Minibinder variants against a 5-amino-6-(5-phosphoribosylamino)uracil reductase homolog

The surface covered by the binder combined an alanine-rich helical face, an adjoining strand and a proline-containing loop, with charged side chains scattered among them. It belonged to a 5-amino-6-(5-phosphoribosylamino)uracil reductase homolog from Micrococcaceae, and the 90-residue minibinder met it mainly with its strands and first helix. None of these binders was made or assayed; all structures and binding effects are predictions.

Target sequence: MRALTGSGQALTDEDLLALYAAPRRLRGALDGPDGPRSTGSAGHDPLSARPADRPWTRMMFISSADGAATVDGRSGGLGSPADHRVFDLARRDADVILVGAGTVRAEGYDGPLVDAEASAWRTARGLDAHPEVAVVSGGLHLAASDPFFLRAPRRPVVLTSAAALRDHADRAAALAEVADVLAAGETDVDPAIALALLAARGHRVVHGEGGPSLFGAVAAAGRLDELQLSLSPVLVGGDGPRILTAAQEVALDLHLVHVLHEDSMLLLRYVAAGSADALEDGAAGDVRPSGNDV

Starting binder sequence: MEPEVYFGLDKDGNKIGAITLYFKSKELLWKFFKKYGIKWNDDLYVIVSKYGDYERAILVFMANKNLSSEDVKKLVELAKKNYEKFIKEN

The two are predicted to dock like this:
């Protein structure tokens, strides 16, 4: 793996962990929406406050060169060893992995999402050995017998609607035996409510792994801080989804952080324009500050 | 627009209570926060965003060693009552 800009040297796993590192902020250091200043962030208006008062929320996706999110209904046909390496390293610092129930079924999530090396890396930095996993299912289209719940290294979270809890009470009760089931909206899962509940659980870094509807909902709510995007060197066409689907057009400006490449695959890190200052403080591509935050 | 209330648990089983509040302008939202002393702290998480034509505040009250689960329920109810009164007056 090499940076497209700079020396073009081969990047180590340690280099990649540093390049994809999420910013972190001290919780409870805020006296208002702005909190104590670190750099450049200064809303005297509490409504201007950004990353300091909410979790850093990122999304990781793969796309074909022509913008298809799937081949034959799965993202796996777009992947490569280069993509898999970044996928595994970039999730390593997450407090919670956020994923739609459709993606859990389609991609076969069924056990620890980080390996023993990642768990050791995390505990050495004061993180839990495993990230929490939060599954979004507005209709509770999940079974308590699913290997995802039975093989989980820690109790998952299910984010659903209040309507689904009423309409599927027996299913909700079964899921409550193997997960923490939370309502985050009346008829649908509202991403802002969901993220507020996850923040109240102590989570600061939210790593979204799809699907396209979850990505669209987070982006439309103005809650996207970062996009990690792999561009697979294939053309697909067809009627499959793009990486983002939403009921209304979403126009969100992104700033490029880095471009990596291997085997004709591009691996991009973008930050939302309104979140760029917070990233510079926590520094994608910077050496981690000594003696403070993990 | 009607306030919405959601209850949940943290990772330790302590109660979380969320309420959504809707304001026609940022000025009204700020006025409400100032009048009722709404501040982000260890007992209260605050998120503000656009929601259609409204400014939406999401207040998340968190039970801890100094704030019981029953206190969380009471704070959500109080926030709702204060909001309803504020909207009638403004």
């Amino acid at each position: 793996m090499r940076a497209l800009t700079g020396s073009g040297q081969a990047l180590t796993d340690e280099d990649l962990l540093a390049l994809y590192a999420a910013p972190r902020r001290l919780r409870g250091a805020l006296d208002g929406p702005d909190g104590p200043r670190s750099t450049g962030s200064a809303g005297h208006d509490p409504l201007s406050a950004r990353p300091a008062d909410r979790p850093w929320t990122r999304m990781m996706f793969i796309s074909s060169a022509d913008g298809a999110a799937t081949v034959d209904g799965r993202s796996g046909g777009l992947g490569s060893p280069a993509d898999h390496r970044v996928f595994d390293l970039a999730r390593r610092d997450a407090d919670v992995i956020l994923v739609g129930a459709g993606t859990v079924r389609a991609e076969g999530y069924d056990g620890p999402l980080v390996d023993a090396e990642a768990s050791a890396w995390r505990t050495a930095r004061g993180l839990d050995a495993h990230p929490e996993v939060a599954v979004v299912s507005g209709g509770l289209h999940l079974a308590a017998s699913d290997p995802f719940f039975l093989r989980a290294p820690r109790r998952p979270v299910v984010l659903t609607s209040a309507a689904a809890l009423r309409d599927h009470a027996d299913r909700a009760a079964a899921l409550a035996e193997v997960a923490d089931v939370l309502a985050a909206g009346e008829t649908d899962v509202d991403p802002a409510i969901a993220l507020a509940l996850l923040a109240a659980r102590g989570h600061r870094v939210v790593h979204g792994e799809g699907g396209p509807s979850l990505f669209g909902a987070v982006a439309a709510a103005g809650r996207l801080d970062e996009l990690q995007l792999s561009l697979s060197p294939v053309l697909v066409g067809g009627d499959g989804p793009r990486i983002l689907t939403a009921a209304q057009e979403v126009a969100l400006d992104l700033h490029l952080v880095h471009v990596l490449h291997e085997d004709s695959m591009l691996l991009l890190r973008y930050v939302a324009a309104g979140s760029a200052d917070a990233l510079e403080d926590g520094a994608a591509g910077d050496v981690r500050p000594s003696g403070n935050d993990v | 627009m009607e306030p919405e209330v959601y209850f949940g648990l943290d990772k330790d089983g302590n109660k979380i209570g969320a309420i959504t509040l809707y304001f026609k302008s940022k000025e009204l939202l700020w006025k409400f926060f100032k009048k009722y002393g709404i501040k982000w702290n260890d007992d209260l998480y605050v998120i503000v965003s656009k929601y259609g034509d409204y400014e939406r505040a999401i207040l998340v009250f968190m039970a801890n060693k100094n704030l019981s689960s029953e206190d969380v329920k009471k704070l959500v109810e109080l926030a709702k009552k204060n909001y309803e009164k504020f909207i009638k007056e403004n």

Each design made one change to the incumbent, the best design up to that point, and was compared with it. The first put aspartate in place of Lys11, a binder loop residue that only grazed the target's Asp128, Glu132 and Arg201. It ranked far lower than the start and had no reliable binding pose. Reversing the charge near two target carboxylates may have turned a loose attraction into repulsion.

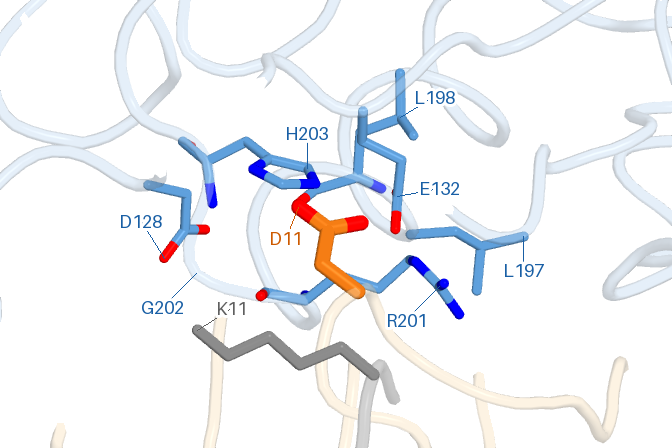
Aspartate (orange) in place of Lys11 (gray), laid onto the earlier design's pose, with target residues including Asp128, Glu132 and Arg201 in blue. Only one of the repeated predictions is pictured each time, with dashes for its possible hydrogen bonds; the text goes by what most predictions agree on, which may be fewer bonds.

In the binder's first helix, isoleucine went in place of Lys26, which had rested against the target's Leu47. The predicted effect was strongly negative. The binder could not be placed with confidence, and the contacts did not explain why a hydrophobic residue fared so poorly beside a leucine.

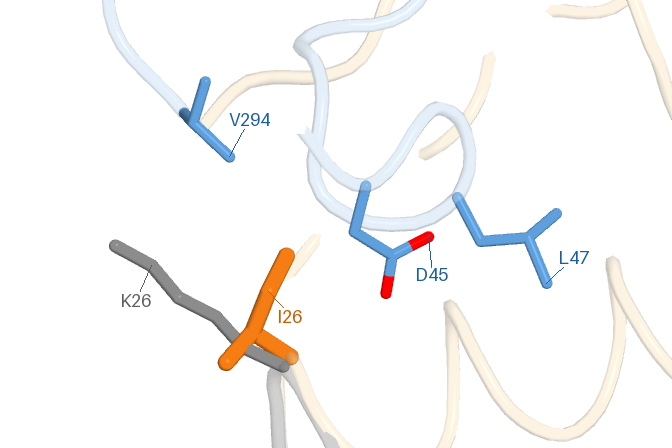
Isoleucine in place of Lys26, with the target's Asp45, Leu47 and Val294.

The next design had aspartate in place of Ser49, a residue on the binder's third strand with no consistent target contact. It ranked higher and became the incumbent. Asp49 formed a salt bridge with the target's Arg223, while the binder shifted and its Trp40 left the target's Asp53. The new charge pair probably outweighed the lost packing.

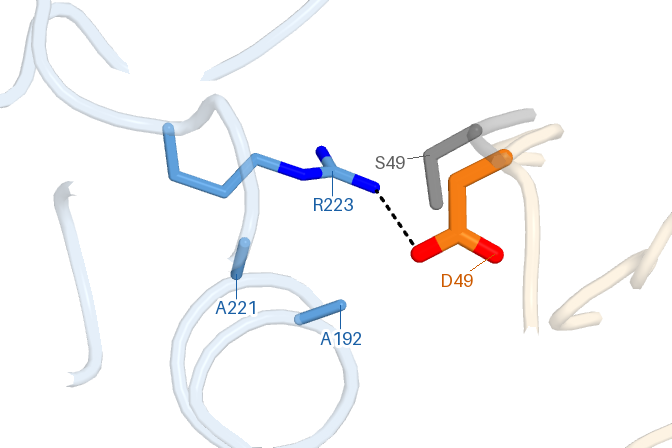
Aspartate in place of Ser49, with the target's Ala192, Ala221 and Arg223.

On the binder's first strand, tryptophan was tried in place of Glu4, which had sat close to the like-charged Glu186 of the target. The ranking was essentially unchanged, and Glu4 stayed. Trp4 lay across target residues Ala183 through Glu186 and Ile193, and hydrogen-bonded to Glu186. In the shifted pose, the binder's Tyr6 gave up Gly185, Ile193 and its bond to the Glu186 backbone, gaining the target's Leu182 and a bond to the Ala183 backbone. The tryptophan seemed to take over surface that the tyrosine had already covered, for little net gain.

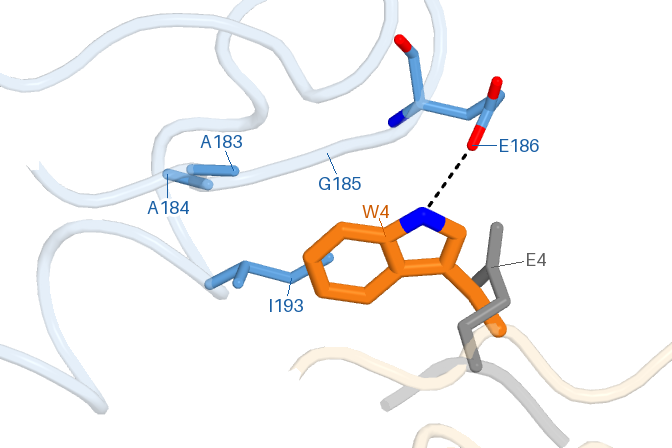
Tryptophan in place of Glu4, with the target's Ala183 through Glu186 and Ile193.

Lysine was then put in place of the binder's Tyr6. In the incumbent, this tyrosine packed against the target's Ala162, Ala183, Gly185 and Ile193 and hydrogen-bonded to the Glu186 backbone. The design ranked far lower. No dependable pose emerged, plausibly because a flexible, charged chain could not cover this largely nonpolar patch as a ring did.

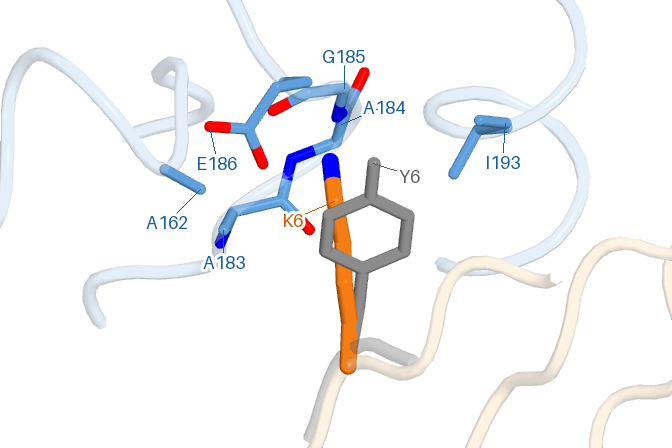
Lysine in place of Tyr6, laid onto the earlier design's pose, with target residues including Ala183, Gly185 and Ile193.

Another design carried serine in place of Arg56, which had reached from the binder's fourth strand to form a salt bridge with the target's Asp190. The change had a large negative predicted effect. The binder's position became uncertain, likely because a short, neutral side chain could not maintain the charge pair.

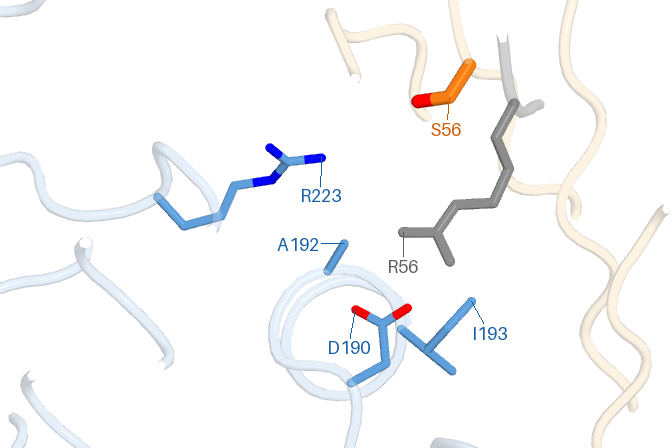
Serine in place of Arg56, with the target's Asp190, Ala192, Ile193 and Arg223.

Isoleucine in place of Arg56 replaced the same partner of the target's Asp190 with a branched hydrocarbon. This design also ranked far below the incumbent and lacked a credible pose. Since neither a small polar residue nor a hydrophobic one could substitute, arginine's charge and reach appeared to matter.

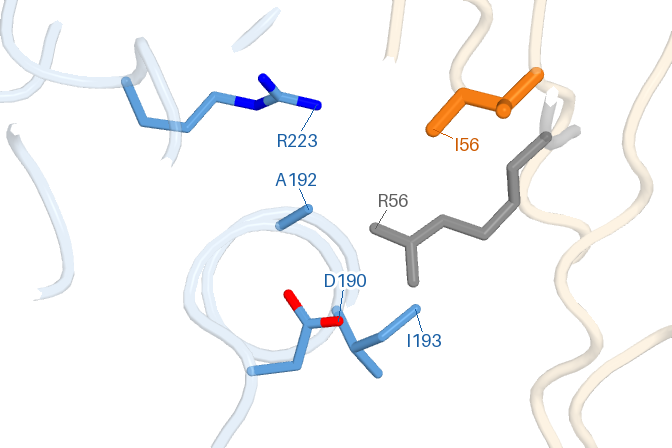
Isoleucine in place of Arg56, with the target's Asp190, Ala192, Ile193 and Arg223.

Back on the binder's first strand, glutamate went in place of Tyr6, the ring covering the patch around the target's Ala183 and Ile193. The predicted effect was sharply negative, with no well-defined complex. Loss of the ring was the likely cause, perhaps compounded by a negative charge near the target's Glu186.

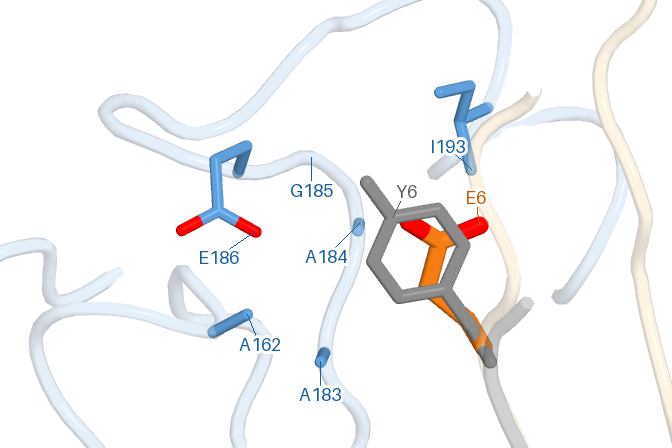
Glutamate in place of Tyr6, with target residues including Ala183, Glu186 and Ile193.

Alanine in place of Tyr6 offered a methyl group to that same patch. The design ranked far lower and again gave no trustworthy pose. Because alanine added no charge, the simplest reading of all three substitutions was that the site needed tyrosine's packing, its hydrogen bond, or both.

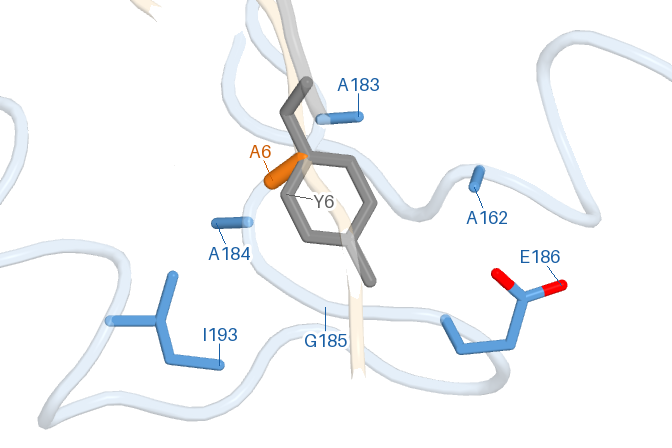
Alanine in place of Tyr6, with target residues including Ala162, Ala183 and Ile193.

In the binder's first helix, arginine was put in place of Trp30, which had lain against the target's Pro46. This design ranked far higher and became the incumbent, retaining Asp49. The pose shifted so that the binder's Arg30 and Leu29 met the target's Leu47, Phe33 covered Pro46, and Trp40 returned to Asp53. The binder's Ile47 lost contact with the target's Ala196. Arg30 formed no salt bridge, so the gain probably came from a better seating of the helix against the target loop.

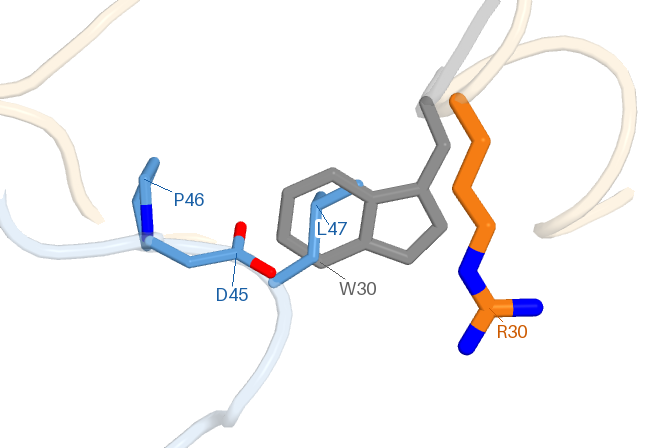
Arginine in place of Trp30, with the target's Asp45, Pro46 and Leu47.

On the binder's fourth strand, lysine went in place of Met62, which had touched the target's Ala200. The predicted effect was negative, and methionine was kept. Lys62 hydrogen-bonded to the Ala200 backbone, but that bond apparently did not repay the lost nonpolar packing or the cost of drawing a charge away from water.

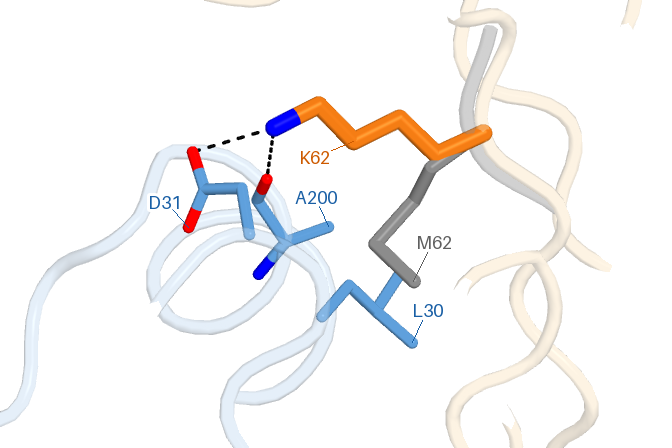
Lysine in place of Met62, with the target's Leu30, Asp31 and Ala200.

Aspartate was next tried in place of Ile47, a residue on the binder's third strand that now leaned on the target's Arg54. The design ranked higher, and the change joined Arg30 and Asp49 in the incumbent. Asp47 formed salt bridges with the target's Arg54 and Arg223, suggesting that an acid suited this basic spot better than a hydrocarbon. As the pose moved, the binder's Tyr6 gained packing against Ala162 and Glu186, and its Leu9 reached Ala172. Contacts from binder Leu9 and Asp10 to target Arg201 were lost, as was that from Ile16 to Ala200.

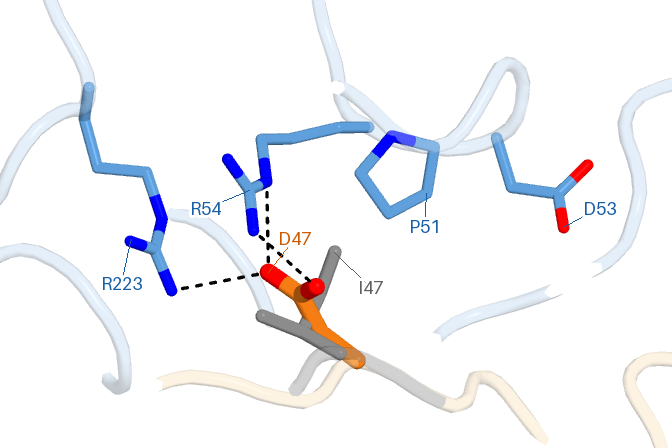
Aspartate in place of Ile47, with the target's Pro51, Asp53, Arg54 and Arg223.

A binder loop received arginine in place of Trp40, which had contacted the target's Arg37, His44 and Asp53. The predicted effect was roughly neutral, so the incumbent stood. Arg40 packed against the target's Pro46 and Pro51 and hydrogen-bonded to the Pro46 backbone. Elsewhere, the recently lost contacts with Arg201 and Ala200 returned, while the packing just gained by binder Tyr6 and Leu9 disappeared. The two arrangements seemed to be about an even trade.

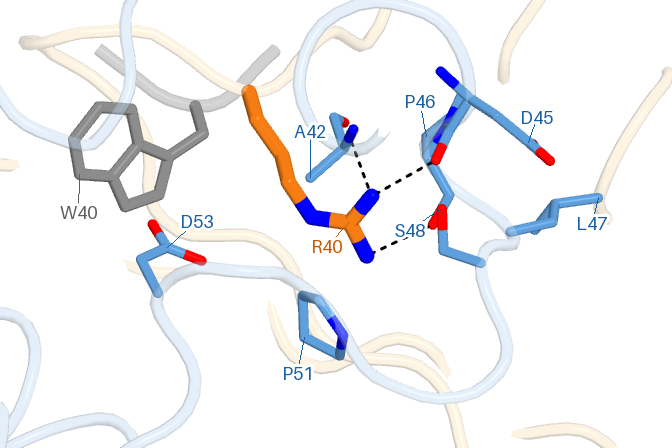
Arginine in place of Trp40, with target residues including Pro46, Pro51 and Asp53.

On the binder's second strand, tyrosine went in place of Thr20, which had touched the target's Ile193. The design ranked lower and was set aside. Tyr20 still met Ile193, but the binder's Tyr6 stopped packing against that residue and Glu186, and its Leu9 left Ala172. New hydrogen bonds ran from Tyr6 to the target's Glu186 and from the Leu9 and Asp10 backbones to its Arg201. The added ring may have crowded Tyr6 out of packing that was worth more than those bonds.

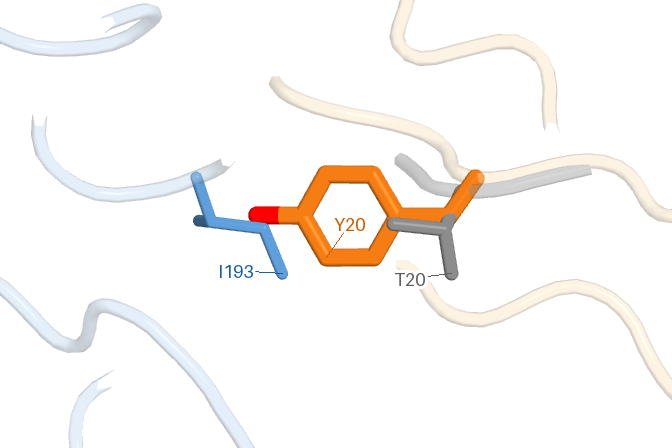
Tyrosine in place of Thr20, with the target's Ile193.

The best design overall carried arginine in place of Trp30 and aspartate in place of both Ile47 and Ser49. It ranked far higher than the start, and its interface was predicted with confidence.

Final binder sequence: MEPEVYFGLDKDGNKIGAITLYFKSKELLRKFFKKYGIKWNDDLYVDVDKYGDYERAILVFMANKNLSSEDVKKLVELAKKNYEKFIKEN

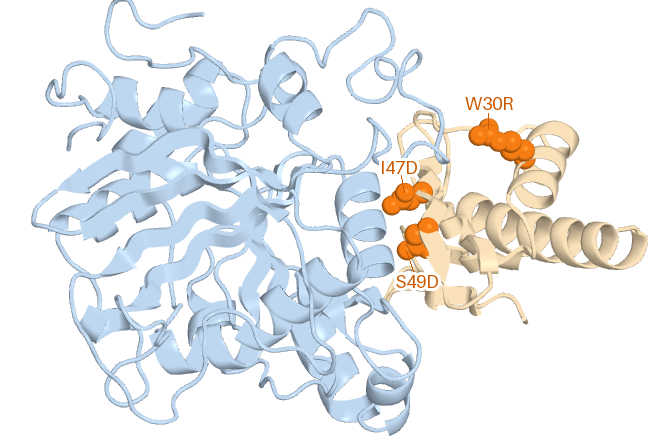
The whole final complex, with the target pale blue, the binder pale orange and the side chains that differ from the start as orange spheres.

The predictions favored a binder that matched the target's charges: aspartates at binder positions 47 and 49 for the target's Arg54 and Arg223, and arginine at 56 for its Asp190. They also favored tyrosine at binder position 6 over the patch around Ala183 and Ile193, and methionine over lysine at 62. Arginine was preferred to tryptophan at 30, with the binder's Leu29 and Phe33 joining it against the target's Pro46 and Leu47. The binder's Tyr45, Ile58 and Val60 covered the alanine-rich helix, although they were never varied.

The changes to avoid were those that removed the binder's Tyr6 or Arg56, or put aspartate at 11, isoleucine at 26 or tyrosine at 20. Positions 4 and 40 each tolerated a very different side chain without benefit, a reminder that new contacts had to be weighed against those they displaced.